The starting design was a nanobody (VHH) set against the strands and neighboring loops of a HIRAN domain-containing protein from Bacillota. All structures and binding effects described here were predicted by computation, not measured.

Target sequence: MEKNSFVTITGANHYYGVKPFEVGRIIKLVKEPDNEYDMDAIRAALPYIGKIGYVANSVNTVIMGTMSAGRVYNRFGDTAHAKIMFITHAGVICELMLR

Starting design: EVQLAESGGGLVEPGGSLRLSCAASGRNFRLIIMGWGRQAPGKQRELVATITDGGTTNYVDSVKGRFTISRDNAKNTVYLQMNSLKPEDTAVYYCNAVVRFPNGRWRLSWGQGTQVTVSS

Here is the predicted structure of the unmutated complex.
Amino acid sequence: MEKNSFVTITGANHYYGVKPFEVGRIIKLVKEPDNEYDMDAIRAALPYIGKIGYVANSVNTVIMGTMSAGRVYNRFGDTAHAKIMFITHAGVICELMLR
Amino acid sequence: EVQLAESGGGLVEPGGSLRLSCAASGRNFRLIIMGWGRQAPGKQRELVATITDGGTTNYVDSVKGRFTISRDNAKNTVYLQMNSLKPEDTAVYYCNAVVRFPNGRWRLSWGQGTQVTVSS
């Protein structure tokens, strides 16, 4: 079976919290190669409201069983879509929608 | 570590029903969210239903009104009652759980899957 990639969206409290996240909703992932804090930065975004968080990239934010931003970085070009699977206060787990 | 074991899959005629079960076992864990995903041949895995430890449920639109998720916290078990089954429900159904451990770590875990086939 083809393995699917799951990621953790973190940092939502810096934006809108978990309010814009609904199970099954499709979000956009956008690489930020010029990010000052993380060369592997991938922002999560929704239409109209913009940035809602980032793909987790540290041992303290990545939920075990999901992949870090660094591990998924080369799986897609500048952008990808992801489906929200699980919403928790520790992070929002999404499945990458790779063709 | 947490292990998930599914049961209840099988062959059923269109319009029929099946009930899936998934028991979680292991030591020193708390089940925050339990759920079901499915994967049809040649397709990407999709979420089907989730249920939180407080009983809040979510369903993918294609199963709303036909499938019901429930959980028995005393048994660490999640159920999926599938009614009015259609051929497009044919898939391997996977149990999943978001688990919290005493050390503050969180884990997404998956079961091995159980086959559901809906066919005339």

Residues are numbered sequentially along each chain, not by an antibody scheme. The binder's I33, T50, N96, V98 and L108 gathered around F86, an aromatic residue on a target strand. In CDR3, W106 and L108 formed backbone hydrogen bonds with the target's loop residue M64, while framework residues Q44, L47 and W110 extended the interface. Each trial was compared with the working design, the best found up to that point.

## Trial 1: Positions 58 and 106–108

The substitutions were N58->S, W106->R, R107->E and L108->N. On the target, N58 had touched V23, and R107 had touched M64. Besides their backbone bonds, W106 had rested against target I63, T88, H89 and A90, and L108 against F6, F86 and I93.

The set was predicted to diminish binding sharply and was dropped. The variant could not be placed reliably on the target, plausibly because polar side chains had replaced hydrophobic anchors.

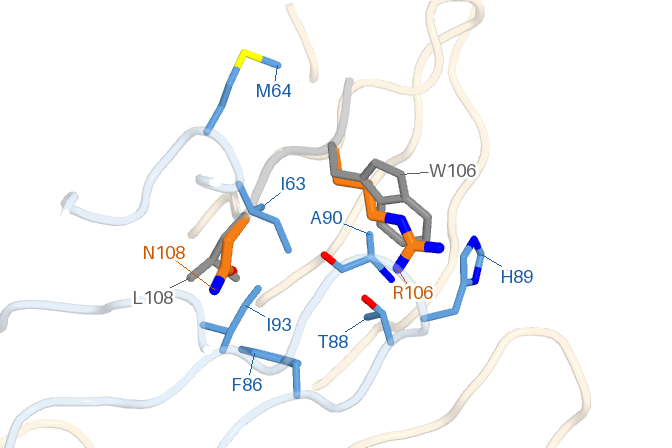
L108->N and W106->R overlaid on the earlier pose, with old side chains gray, new ones orange and target residues, including M64, F86 and I93, blue. Dashes in these pictures mark polar contacts in a single prediction; only those that persist from model to model count as bonds in the text.

## Trial 2: Position 34

M34->A shortened a CDR1 residue that had no lasting contact with the target. It was predicted to boost binding and entered the working design.

Alanine made no consistent contact either, but the binder's V98 now reached target I93. The benefit may have been indirect, with a smaller side chain letting the binding loops settle differently.

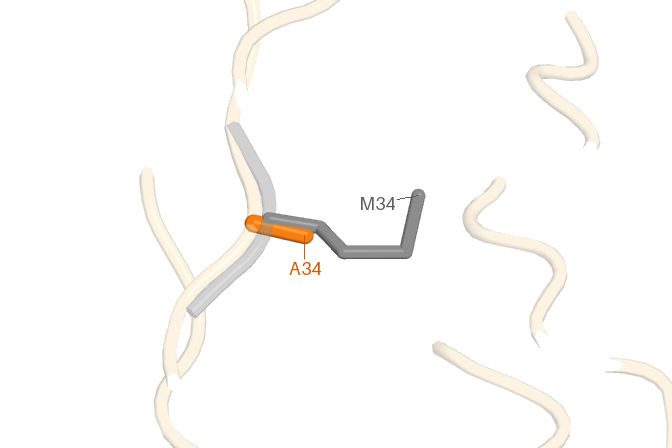
M34->A, with no target residue near enough to be shown.

## Trial 3: Positions 50, 96, 98 and 106

This trial combined T50->W, N96->M, V98->W and W106->I. The first three positions had all met target F86, with V98 also reaching I93. W106 had lain against target I63, T88 and A90 and bonded to M64.

Together they were predicted to be very harmful, and the working design stood. No dependable pose emerged. Larger side chains may have crowded F86 just as the tryptophan at 106 was lost.

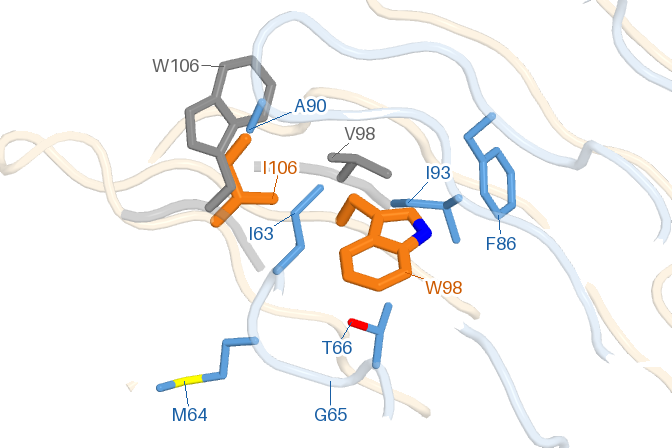
V98->W and W106->I beside target I63, M64, F86 and I93.

## Trial 4: Positions 33, 58, 98 and 107

I33->Y, N58->D, V98->Y and R107->K spanned all three CDRs. I33 and V98 had flanked target F86, while N58 had met target V23 and R107 target M64.

Predicted binding diminished greatly, so none was kept. The new contacts were too uncertain to read, though two tyrosines may have been more than the space around F86 could hold.

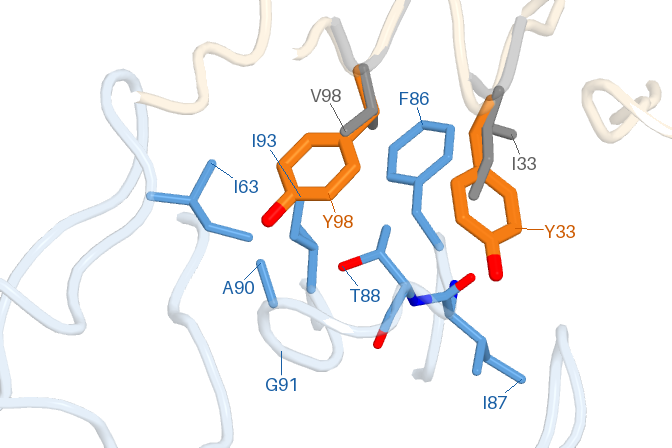
V98->Y and I33->Y overlaid on the earlier pose near target F86, T88 and I93.

## Trial 5: Position 101

F101->P removed a CDR3 ring that had leaned on target M64. The substitution was predicted to be harmful and was set aside.

Proline kept no regular contact with the target. The binder's R105 gained a hydrogen bond to the backbone of target V59, but V98 lost target I93. Proline restricts the backbone, so it may have reshaped the loop as well as removing a contact.

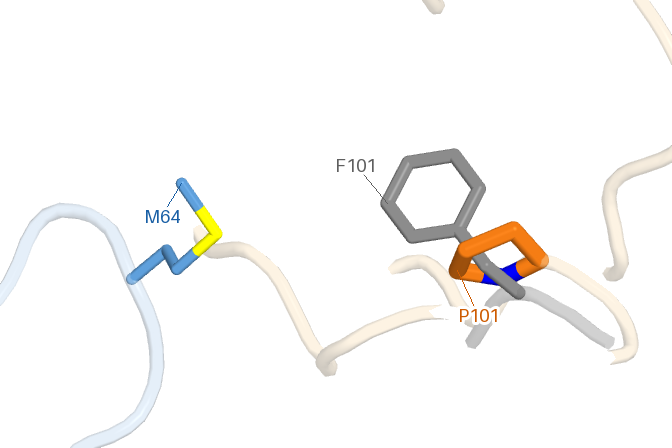
F101->P next to target M64.

## Trial 6: Position 108

L108->F replaced a leucine that had nestled among target F6, F86 and I93 and bonded to the backbone of M64. This was predicted to diminish binding, and leucine stayed.

Phenylalanine kept all those interactions and added target T66, while the binder's N58 lost target V23. The local contacts do not explain the result, but the rigid ring may have shifted the whole binder.

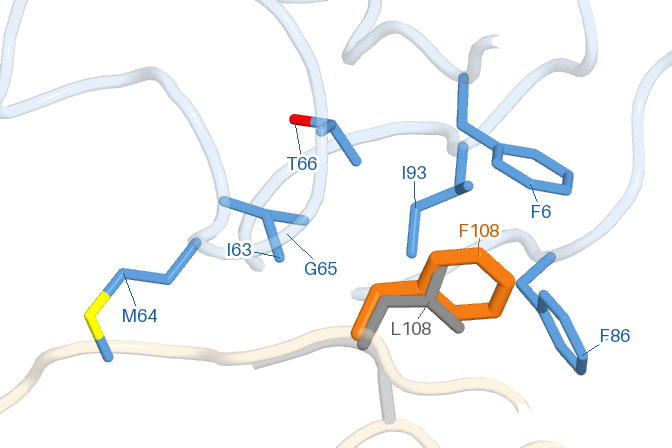
L108->F among target F6, M64, T66, F86 and I93.

## Trial 7: Positions 33, 96, 105 and 107

I33->P and N96->R changed neighbors of target F86, while R105->F and R107->F changed neighbors of target M64. The combination was predicted to be severely harmful and was discarded.

No trustworthy arrangement of the complex was found. A long, charged arginine beside F86 or a proline in CDR1 could each have been responsible.

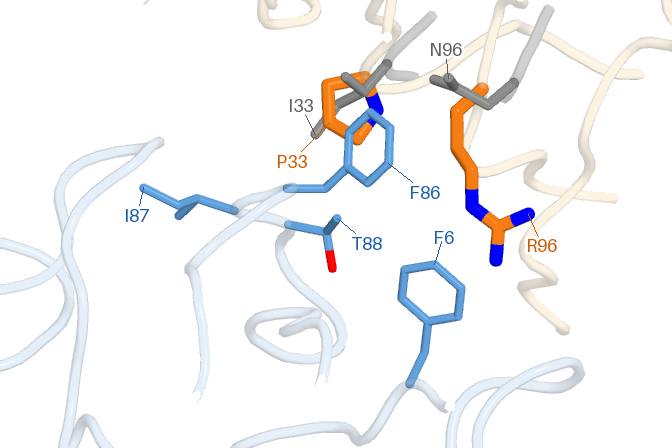
I33->P and N96->R near target F6, F86, I87 and T88.

## Trial 8: Positions 98 and 106–108

CDR3 received V98->S, W106->F, R107->W and L108->Y. V98 and L108 had shared target F86 and I93, W106 had covered target I63, T88 and A90, and R107 had adjoined target M64.

These substitutions were predicted to diminish binding steeply, leaving the working design unchanged. The binder's placement was unresolved. Aromatic rings were apparently no replacement for the original shapes, though losing the valine may also have mattered.

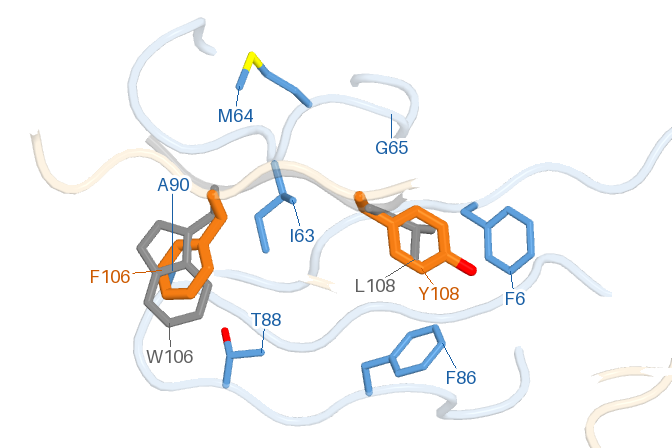
L108->Y and W106->F overlaid on the earlier pose by target F6, I63, M64 and F86.

## Trial 9: Positions 50, 98, 106 and 107

T50->I and V98->I altered residues bordering target F86. With them came W106->F, which had faced target I63, T88 and A90, and R107->H, which had faced target M64.

Although chemically moderate, the set was predicted to be highly harmful and was not retained. It gave no reliable pose. Phenylalanine may have covered too little of the tryptophan's site, but that substitution was not tested alone.

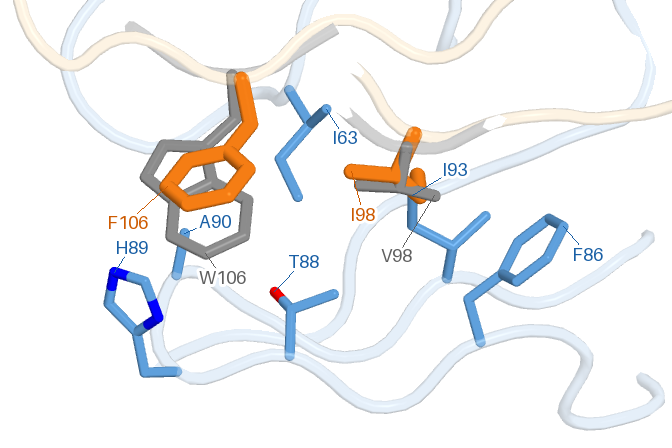
W106->F and V98->I with target I63, F86, T88 and I93.

## Trial 10: Positions 32, 33, 102 and 107

The substitutions were I32->K, I33->N, P102->V and R107->Q. I33 had touched target F86 and R107 target M64, whereas I32 and P102 had no persistent partner on the target.

The group was predicted to be helpful, and all four were carried forward. N33 and Q107 kept their predecessors' contacts, and K32 and V102 still made no steady ones. Elsewhere, binder T50, L108 and W110 gained target V23, T66 and K3 respectively, while F101 eased away from M64. This suggests a better overall seating, for which no single substitution can be credited.

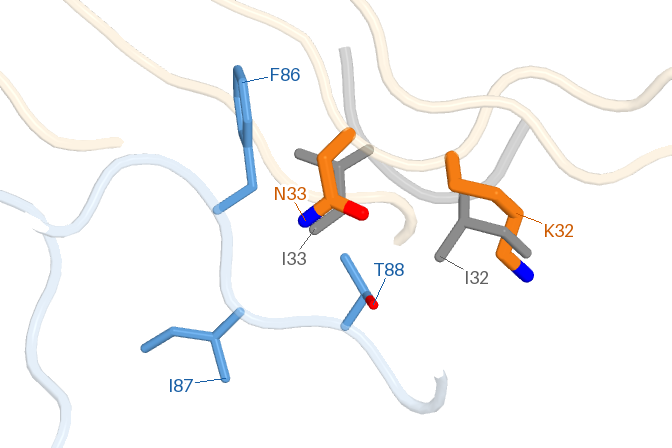
I33->N and I32->K near target F86, I87 and T88.

## Trial 11: Positions 35, 58, 96 and 107

G35->R, N58->D, N96->G and Q107->G were made together. G35 had only grazed target F86, which N96 contacted more fully. N58 had met target V23, and Q107 target M64.

The prediction was greatly diminished binding, and the variant was dropped. With no credible pose, the cause was uncertain, but arginine may not have fitted where glycine had been.

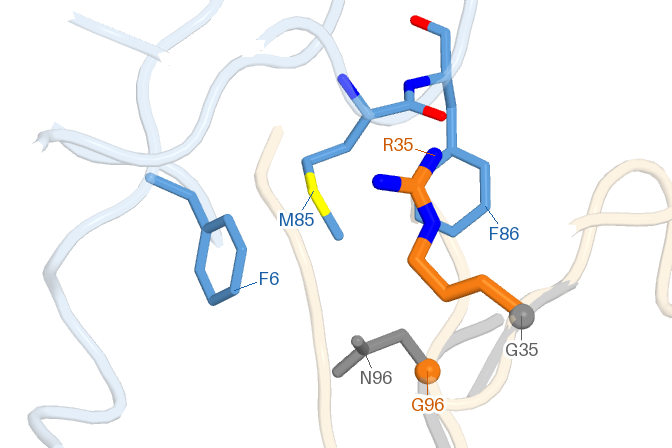
G35->R and N96->G overlaid on the earlier pose near target F6, M85 and F86.

## Trial 12: Positions 35, 50, 101 and 105

Here G35->R joined T50->R, F101->H and R105->Y. T50 had spanned target V23 and F86. The others had made only glancing contact, G35 with target F86, and F101 and R105 with target M64.

This was predicted to be very harmful, so the working design remained. The complex could not be modelled with confidence. Two bulky, charged arginines probably suited the hydrophobic patch poorly.

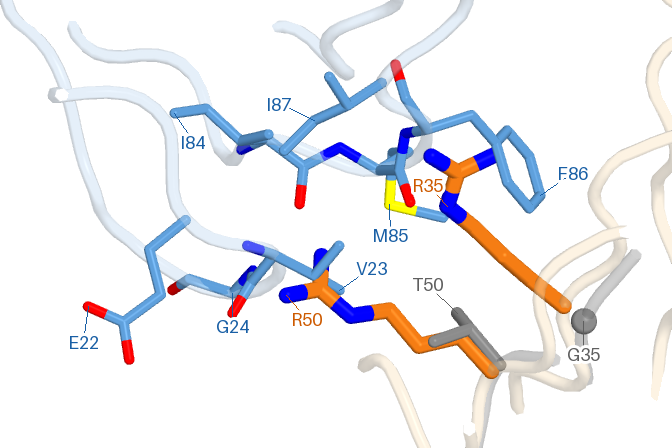
T50->R and G35->R overlaid on the earlier pose beside target V23, M85 and F86.

## Trial 13: Positions 50, 96, 105 and 107

T50->W and N96->F replaced residues touching target F86. R105->A and Q107->Y replaced residues at target M64, which R105 had merely brushed.

The four were predicted to diminish binding heavily and were left behind. No clear pose resulted. As in trial 3, enlarging both 50 and 96 may have filled the space that F86 needed.

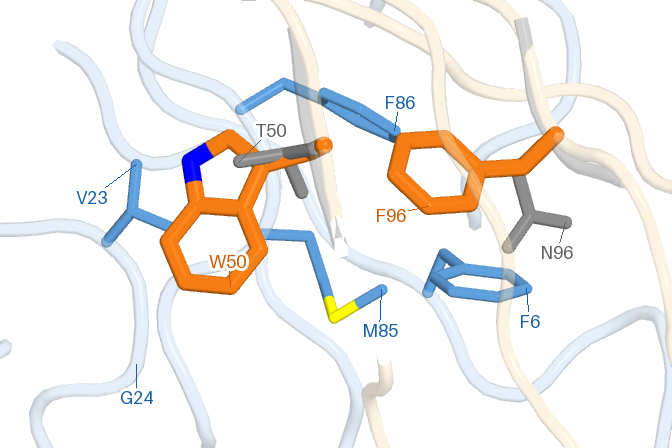
T50->W and N96->F overlaid on the earlier pose by target F6, V23 and F86.

## Trial 14: Position 34

A34->S added a hydroxyl to a residue just within reach of target F86. It was predicted to be harmful, and alanine was kept.

Serine made the same faint contact, and the binder's N33 gained a hydrogen bond to the backbone of target I87. These contacts do not account for the loss. Position 34 usually faces a nanobody's core, where a hydroxyl may have been costly to bury.

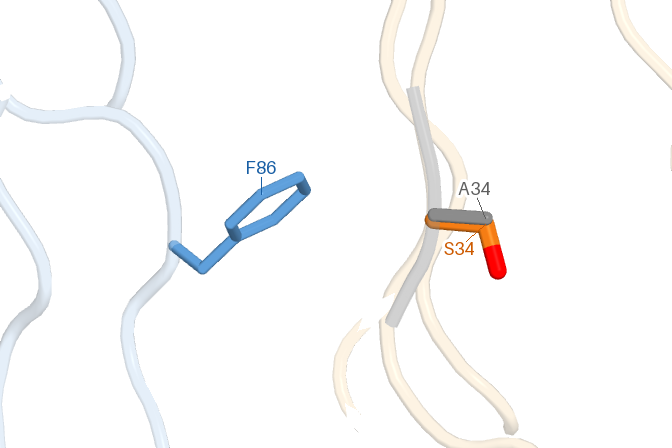
A34->S near target F86.

## Trial 15: Positions 28, 32, 34 and 53

This trial made N28->D, K32->P, A34->M and D53->E. A34 had skimmed target F86, and the others had no sustained target contact.

Binding was predicted to diminish by a wide margin, and the set was rejected. Contacts at these positions were unchanged, but binder T50, V98 and L108 lost target V23, I93 and T66 respectively, while W110 gained target M85. Restoring methionine may have undone the benefit of trial 2, though the proline or the other substitutions could also have contributed.

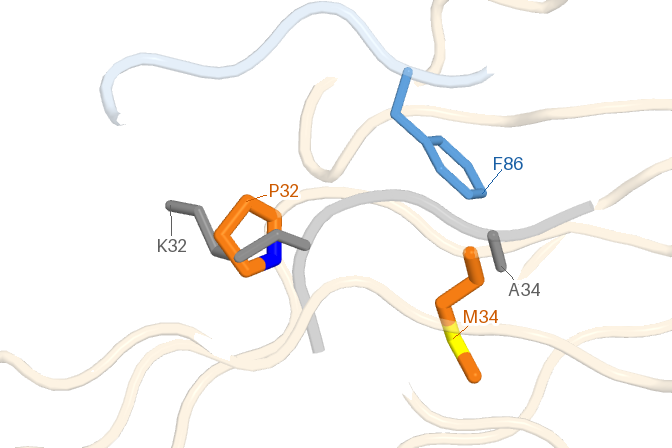
A34->M and K32->P with target F86.

## Trial 16: Positions 50, 98, 107 and 108

T50->I, V98->L, Q107->W and L108->F each enlarged a side chain. T50, V98 and L108 had surrounded target F86, and Q107 had rested on target M64.

The combination was predicted to be harmful and was not adopted. I50, W107 and F108 kept the earlier contacts, while L98 traded target I93 for T88. Target M85 passed from binder L47 to N96, W110 left target G65, and W106 lost its backbone bond to M64. The added bulk may have nudged CDR3 out of alignment.

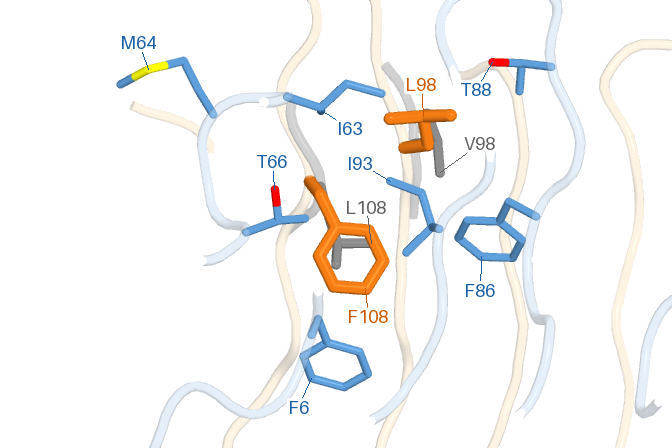
L108->F and V98->L among target F6, F86, T88 and I93.

## The resulting design and its lessons

The best design came from trial 10 and carried I32->K, I33->N, M34->A, P102->V and R107->Q. Together these were predicted to boost binding greatly over the start, with a confidently modelled interface.

Final design: EVQLAESGGGLVEPGGSLRLSCAASGRNFRLKNAGWGRQAPGKQRELVATITDGGTTNYVDSVKGRFTISRDNAKNTVYLQMNSLKPEDTAVYYCNAVVRFVNGRWQLSWGQGTQVTVSS

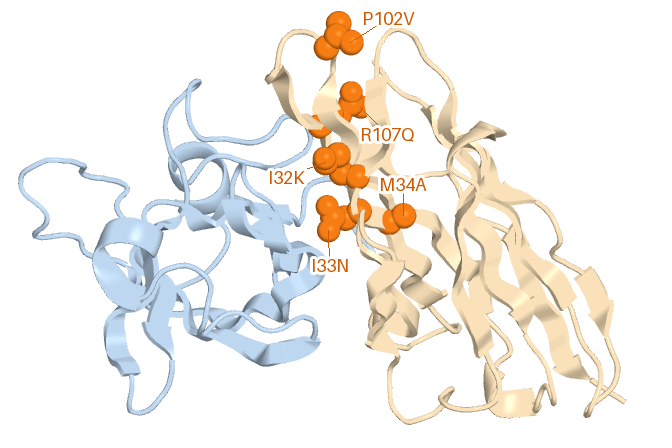
The final complex, with the target pale blue, the binder pale orange and side chains that differ from the start as orange spheres.

The predictions favor a binder that surrounds target F86 with modestly sized side chains: N33, T50, N96, V98 and L108. At 108, leucine is preferred to phenylalanine. They also favor a broad tryptophan at 106 against target I63 and T88–A90, with the backbones of 106 and 108 bonded to target M64. Every variant replacing W106 or N96 fared far worse, although neither was changed alone.

Around this center, the favored binder has a small nonpolar alanine at 34, phenylalanine rather than proline at 101, and polar Q107 and N58 against target M64 and V23. Its framework adds hydrophobic L47 against target K83 and M85, W110 against target K3 and G65, and a salt bridge from R45 to target E95.

The predictions argue against bulky or charged additions around F86, mostly on the evidence of combined substitutions. They favor preserving the central contacts and adjusting the residues beside and behind them.